Side-chain replacements in a minibinder against a Schistosoma japonicum gag domain protein

The target is a retrotransposon gag domain-containing protein from Schistosoma japonicum.

Target sequence: MEVGSKAENVGSCDEPPVLTRRPLPPVLPLSCAKPLFHNTPVLMSGGDYEIWKLRLQTVLEGVSPAECFSQMMMALGDDMVRRATAAGFCKSNSILDNWAILDECFGGCQDASRHLRQFMDRQQRQDEPATDYLHELRYLASRALPSMSVAIREEMICARFSQGLQDRDLQLQLLRFPVQRVSEALTVAQRF

Starting binder sequence: MSEREEKLLEALRELREILDGRMSEDRVSALVAEAFRRASAAGNDKHVSARDLLRVMDAFLNQ

Every structure and every effect on binding described here comes from computation, not from experiment.

1. E14Y+I18M+G21T+R22L alters binder Glu14 and Ile18 in helix 1, and Gly21 and Arg22 in the following loop. None has assignable contacts, because the starting design, the initial running best, cannot be placed reliably on the target. The variant is predicted to be a weaker binder. Its placement is also uncertain, so contacts cannot explain the loss, and it is discarded.

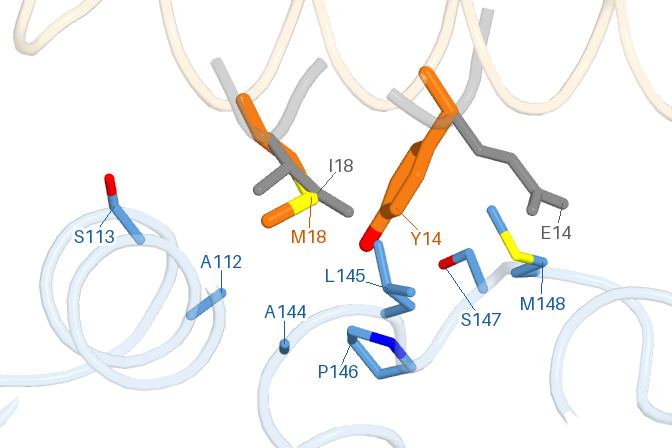
E14Y+I18M near target Ala112, Ser113, Ser147 and Met148, with old side chains gray, new ones orange and target residues blue. Dashes in these pictures mark polar contacts in a single prediction; the text follows the consensus of the predictions, so the two can differ.

2. I18V+D58E shortens binder Ile18 in helix 1 and lengthens Asp58 in helix 3, neither with known partners. It is expected to leave binding about as it is. Val18 now lies against target Ala112 and Glu58 against target Met120, but these contacts bring no clear benefit, and the pair is not kept.

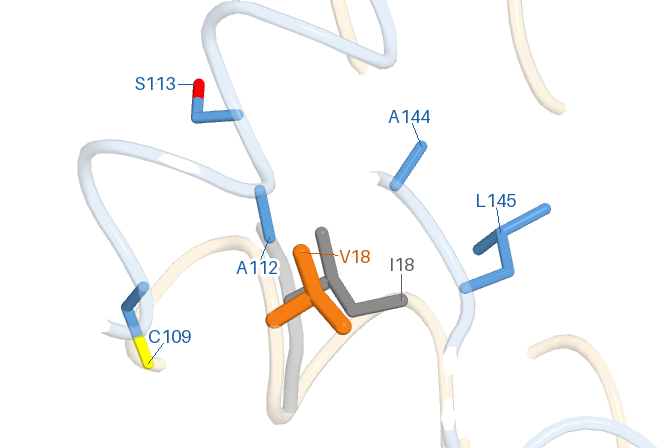
I18V beside target Cys109, Ala112 and Ser113.

3. A11S+E14S+L61I puts serines at binder Ala11 and Glu14 in helix 1 and isoleucine at Leu61 in helix 3, all without established contacts. The predicted interaction is essentially undisturbed. The binder still finds no dependable position, and the starting design remains the running best.

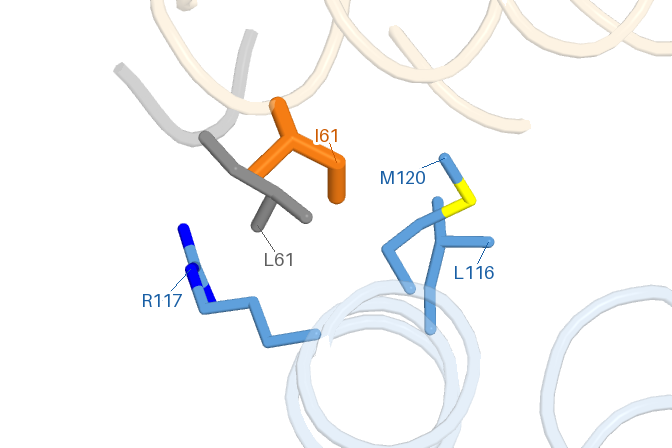
L61I beside target Leu116, Arg117 and Met120.

4. E14D+G21Q shortens binder Glu14 and gives the loop residue Gly21 a side chain; neither has a defined partner. The computed outcome is a loss of binding. With the complex still unresolved, the cause is unclear, and the variant is dropped.

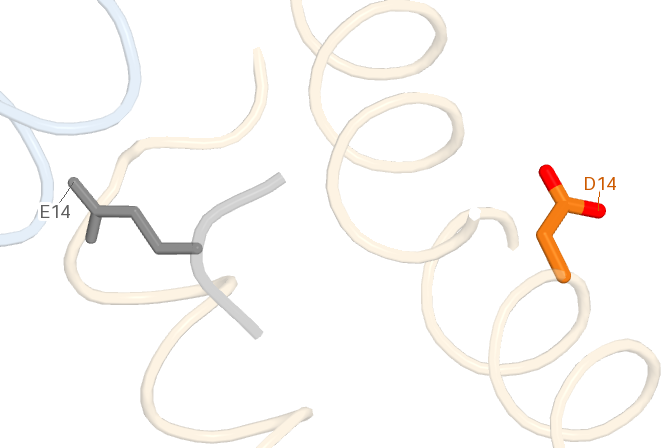
E14D, with the old binder laid onto the new pose and no target residue close enough to draw.

5. F60N+L61F replaces binder Phe60 and Leu61, hydrophobic neighbours in helix 3 whose contacts are unknown. The binder is predicted to hold the target less firmly. No trustworthy interface emerges to explain this, although losing Phe60 might loosen the binder's own fold. Neither replacement is retained.

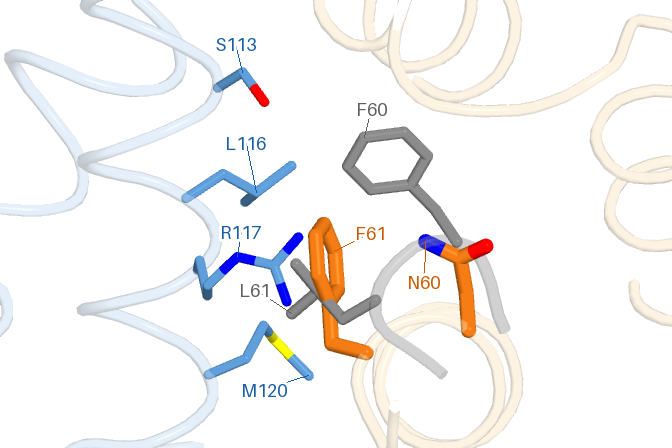
F60N+L61F near target Ser113, Leu116, Arg117 and Met120.

6. I18V+S49V+R51Q+M57I changes binder Ile18 and the helix 3 residues Ser49, Arg51 and Met57, again without assignable contacts. The variant is predicted to be a stronger binder and becomes the running best. Ile57 rests on target Leu116 and Met120. Val18 grazes target Cys109, Gln51 brushes target Ala159, Ser162 and Gln163, and Val49 has no lasting partner. A branched hydrophobic side chain plausibly suits the leucine and methionine surface, but no single replacement can be credited.

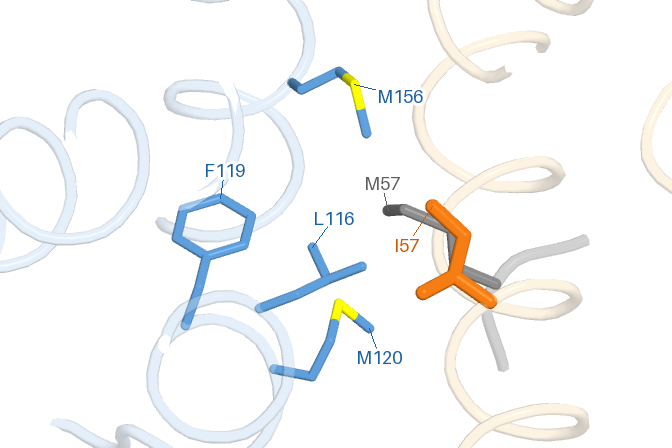
M57I among target Leu116, Phe119, Met120 and Met156.

7. A33L+I57V enlarges binder Ala33 in helix 2, which touches target Met148, and trims Ile57, which touches target Leu116 and Met120. It is expected to weaken binding greatly. The binder can no longer be placed with confidence. Leucine may crowd Met148, or valine may fall short of the hydrophobic patch; both are rejected.

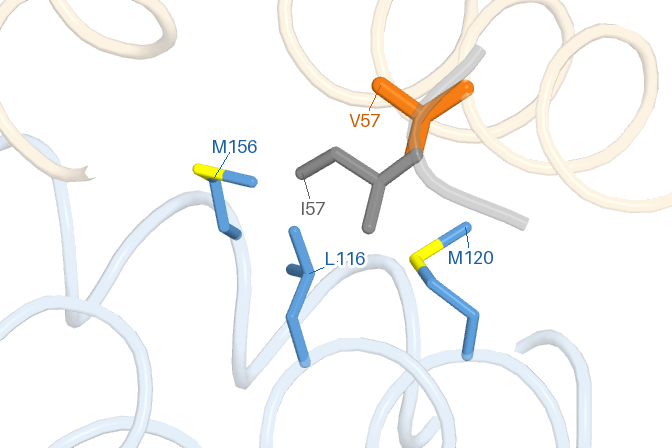
I57V near target Leu116, Met120 and Met156.

8. K7E+E14S+L15I replaces binder Lys7, Glu14 and Leu15 in helix 1, none of which engages the target consistently. The modelled interaction is reinforced, and this becomes the running best. The binder repositions, with Ser14 and Ile15 against target Met148 and Glu7 skimming target Ile152. Binder Arg4 gains a salt bridge to target Glu155, Val18 meets target Ser113 and Lys46 meets target Gln180, while Leu61 loses its backbone hydrogen bond to target Arg117. A small residue at 14 may let the helix approach the target loop, though E14S brought no evident gain in variant 3, on the starting design.

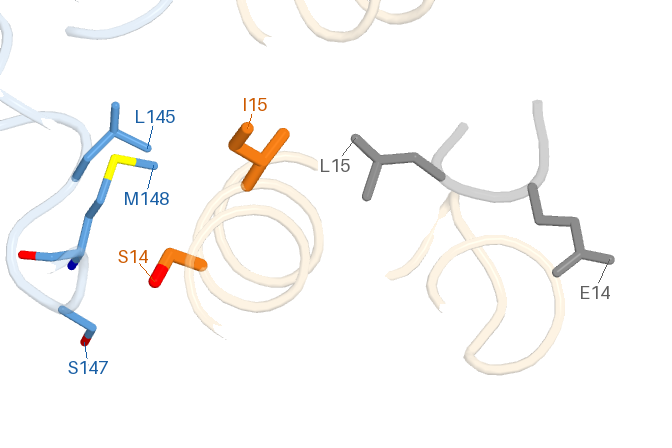
E14S+L15I near target Leu145, Ser147 and Met148, with the old binder laid onto the new pose.

9. V18L+H47V changes binder Val18, which sits against target Ala112, Ser113 and Leu116, and His47 in helix 3, which touches target Pro178. The predicted outcome is a loss of binding. Leu18 keeps those partners and adds target Cys109, while Val47 still meets Pro178. The contacts do not explain the loss; leucine may fit less comfortably, or histidine's polar ring may matter. The pair is set aside.

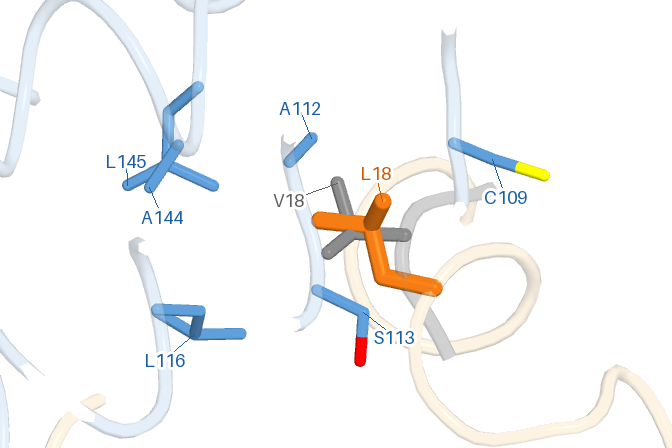
V18L beside target Cys109, Ala112, Ser113 and Leu116.

10. R4T+D58E replaces binder Arg4 in helix 1, salt-bridged to target Glu155, and Asp58, in marginal contact with target Met120. The binder is expected to hold the target about as firmly. Thr4 has no stable partner, Glu58 stays marginal, and binder Lys46 leaves target Gln180. The salt bridge therefore seems dispensable, perhaps because water competes for exposed charges. The running best stands.

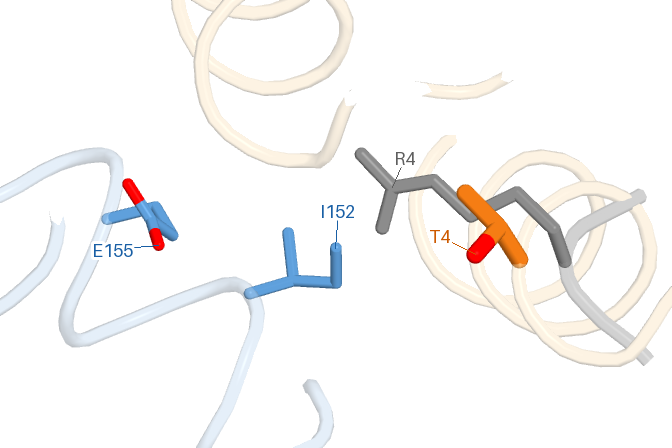
R4T near target Ile152 and Glu155.

11. R22F+L61I changes the binder's loop residue Arg22, which has no regular target partner, and Leu61, which lies on target Arg117 and Met120. The variant is a stronger binder in the prediction and becomes the running best. Phe22 stays off the target and Ile61 keeps the same partners, so the contacts leave the gain unexplained. A subtler fit or a steadier binder loop is possible.

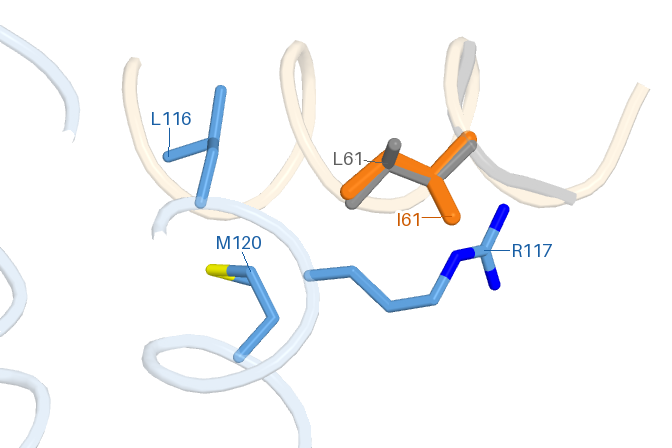
L61I against target Leu116, Arg117 and Met120.

12. A11S+S29D adds a hydroxyl to binder Ala11, which touches target Met148 and Ile152, and a charge to Ser29 in helix 2, which makes no sustained target contact. It is expected to weaken binding severely. Ser11 retains only Ile152, and Asp29 finds no partner. A polar group may be unwelcome between these hydrophobic side chains, or aspartate may disturb helix 2. The variant is not kept.

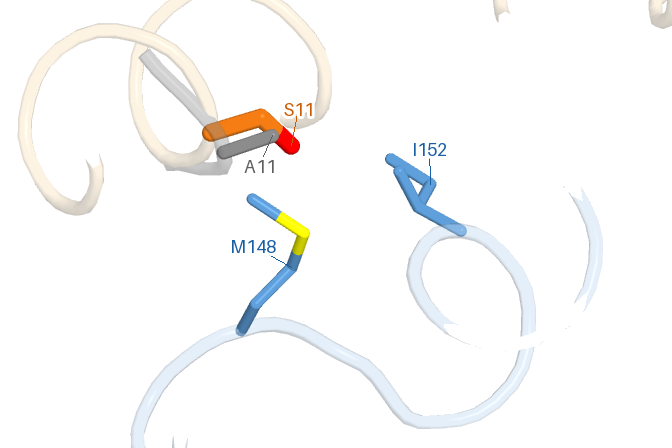
A11S beside target Met148 and Ile152.

13. R4A+A11G removes the charge of binder Arg4, paired with target Glu155, and the methyl of Ala11, set against target Met148 and Ile152. The predicted interaction is reinforced, making this the running best. Ala4 has no persistent contact, and Gly11 only brushes Met148. In helix 3, binder Lys46 trades target Gln180 for Ala151 and Ile152, and Val49 also reaches Ile152. Binder Ile15 leaves target Met148, and Leu54 leaves target Ala159. Smaller side chains may let helix 3 settle around Ile152, though their separate effects are unknown.

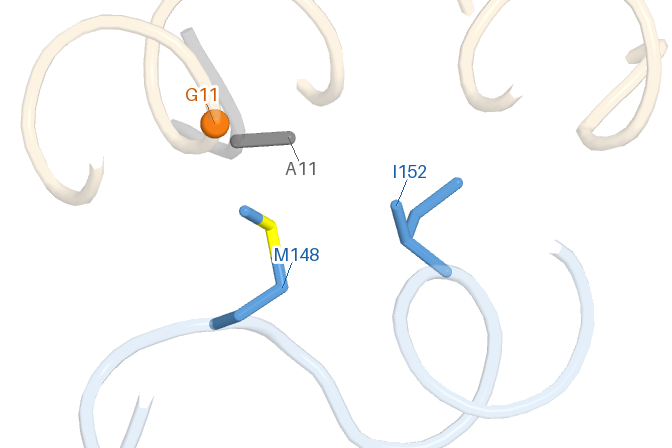
A11G beside target Met148 and Ile152.

14. L19S+A50N puts polar side chains at binder Leu19, a loop residue touching target Leu116, and Ala50 in helix 3, which meets target Glu155 and Met156. The computed outcome is a large loss of binding. The binder moves: Ser19 merely skims target Ser113, Asn50 disengages, and Val18 loses target Ala112, Ser113 and Leu116. New contacts from binder Glu7, Leu8 and Ile15 to target Ser149, Met148 and Ser113, respectively, do not compensate. Lost hydrophobic contact or crowding at 50 is the likely cause, and the variant is discarded.

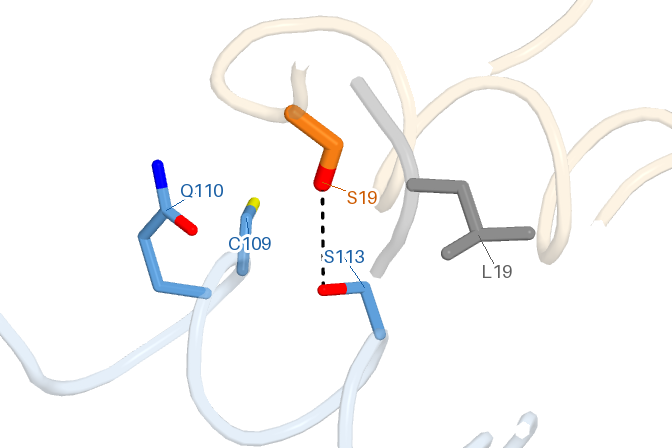
L19S near target Cys109, Gln110 and Ser113, with the old binder laid onto the new pose.

15. R37A+V56I changes binder Arg37 in helix 2 and Val56 in helix 3, neither in consistent contact with the target. The binder is predicted to hold the target about as firmly. Both new side chains also stay out of the interface, which probably explains the tolerance. The running best is unchanged.

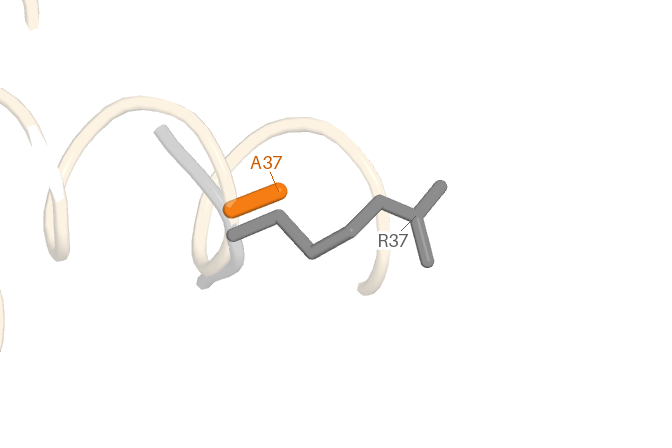
R37A, with no target residue close enough to draw.

16. K46A+L53F, in helix 3, truncates binder Lys46, which lies along target Ala151 and Ile152, and enlarges Leu53, which meets target Met148 and Met156. The variant is predicted to be a far weaker binder and is rejected. Its position on the target becomes unreliable. The aromatic ring may not fit between the methionines, or alanine may fail to supply the nonpolar contact of lysine's long stem.

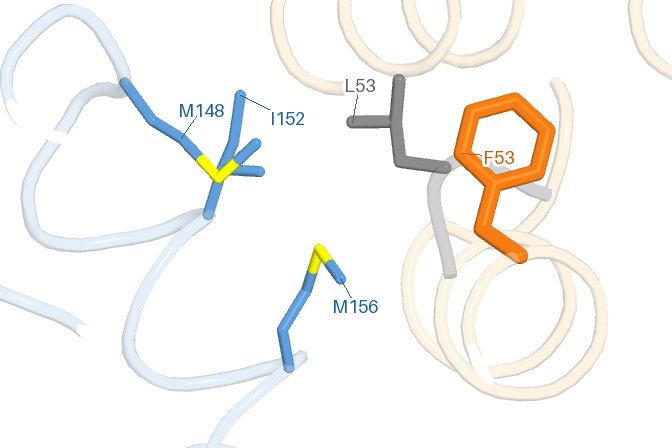
L53F among target Met148, Ile152 and Met156.

The overall best is variant 13, which accumulates the replacements of variants 6, 8, 11 and 13. It has a confidently modelled interface and is predicted to bind far better than the starting design.

Final binder sequence: MSEAEEELLEGLRSIREVLDGFMSEDRVSALVAEAFRRASAAGNDKHVVAQDLLRVIDAFINQ

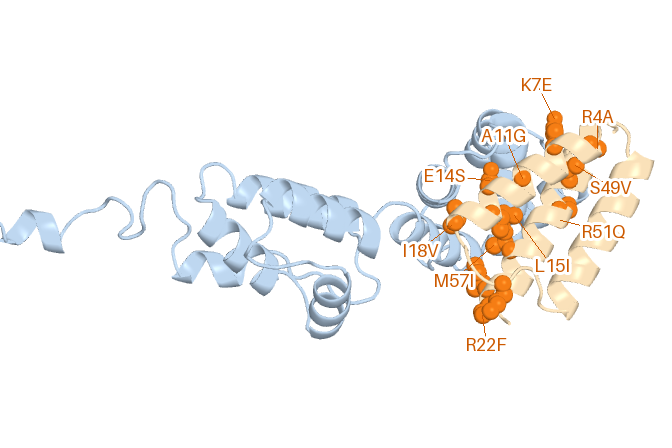
The final complex, with the target pale blue, the binder pale orange and side chains that differ from the start as orange spheres.

For this target, the predictions favor a largely aliphatic face that covers Leu116, Met120, Met148, Ile152 and Met156. Binder helix 3 supplies most of it: Ile57 and Ile61 meet target Leu116 and Met120, Leu54 spans target Met120, Met156 and Arg160, and Leu53 meets target Met148 and Met156. Binder Ala50 fits against target Glu155 and Met156, while Lys46 and Val49 cover target Ile152. Binder Val18 and Leu19 extend the nonpolar face over target Leu116.

Alongside this face, the favored design has small residues at binder positions 11 and 14, and polar groups able to form hydrogen bonds. Binder Ser14 bonds to the backbone of target Ser147, Glu17 also bonds to Ser147, and His47 bonds to target Glu155. A salt bridge from binder position 4 appears unnecessary.

The predictions argue against polar replacements at binder positions 11, 19 and 50, added bulk at 18, 33 and 53, and shorter side chains at 46 and 57. Each caution rests on replacements made in combination, so it marks a likely risk, not an isolated effect.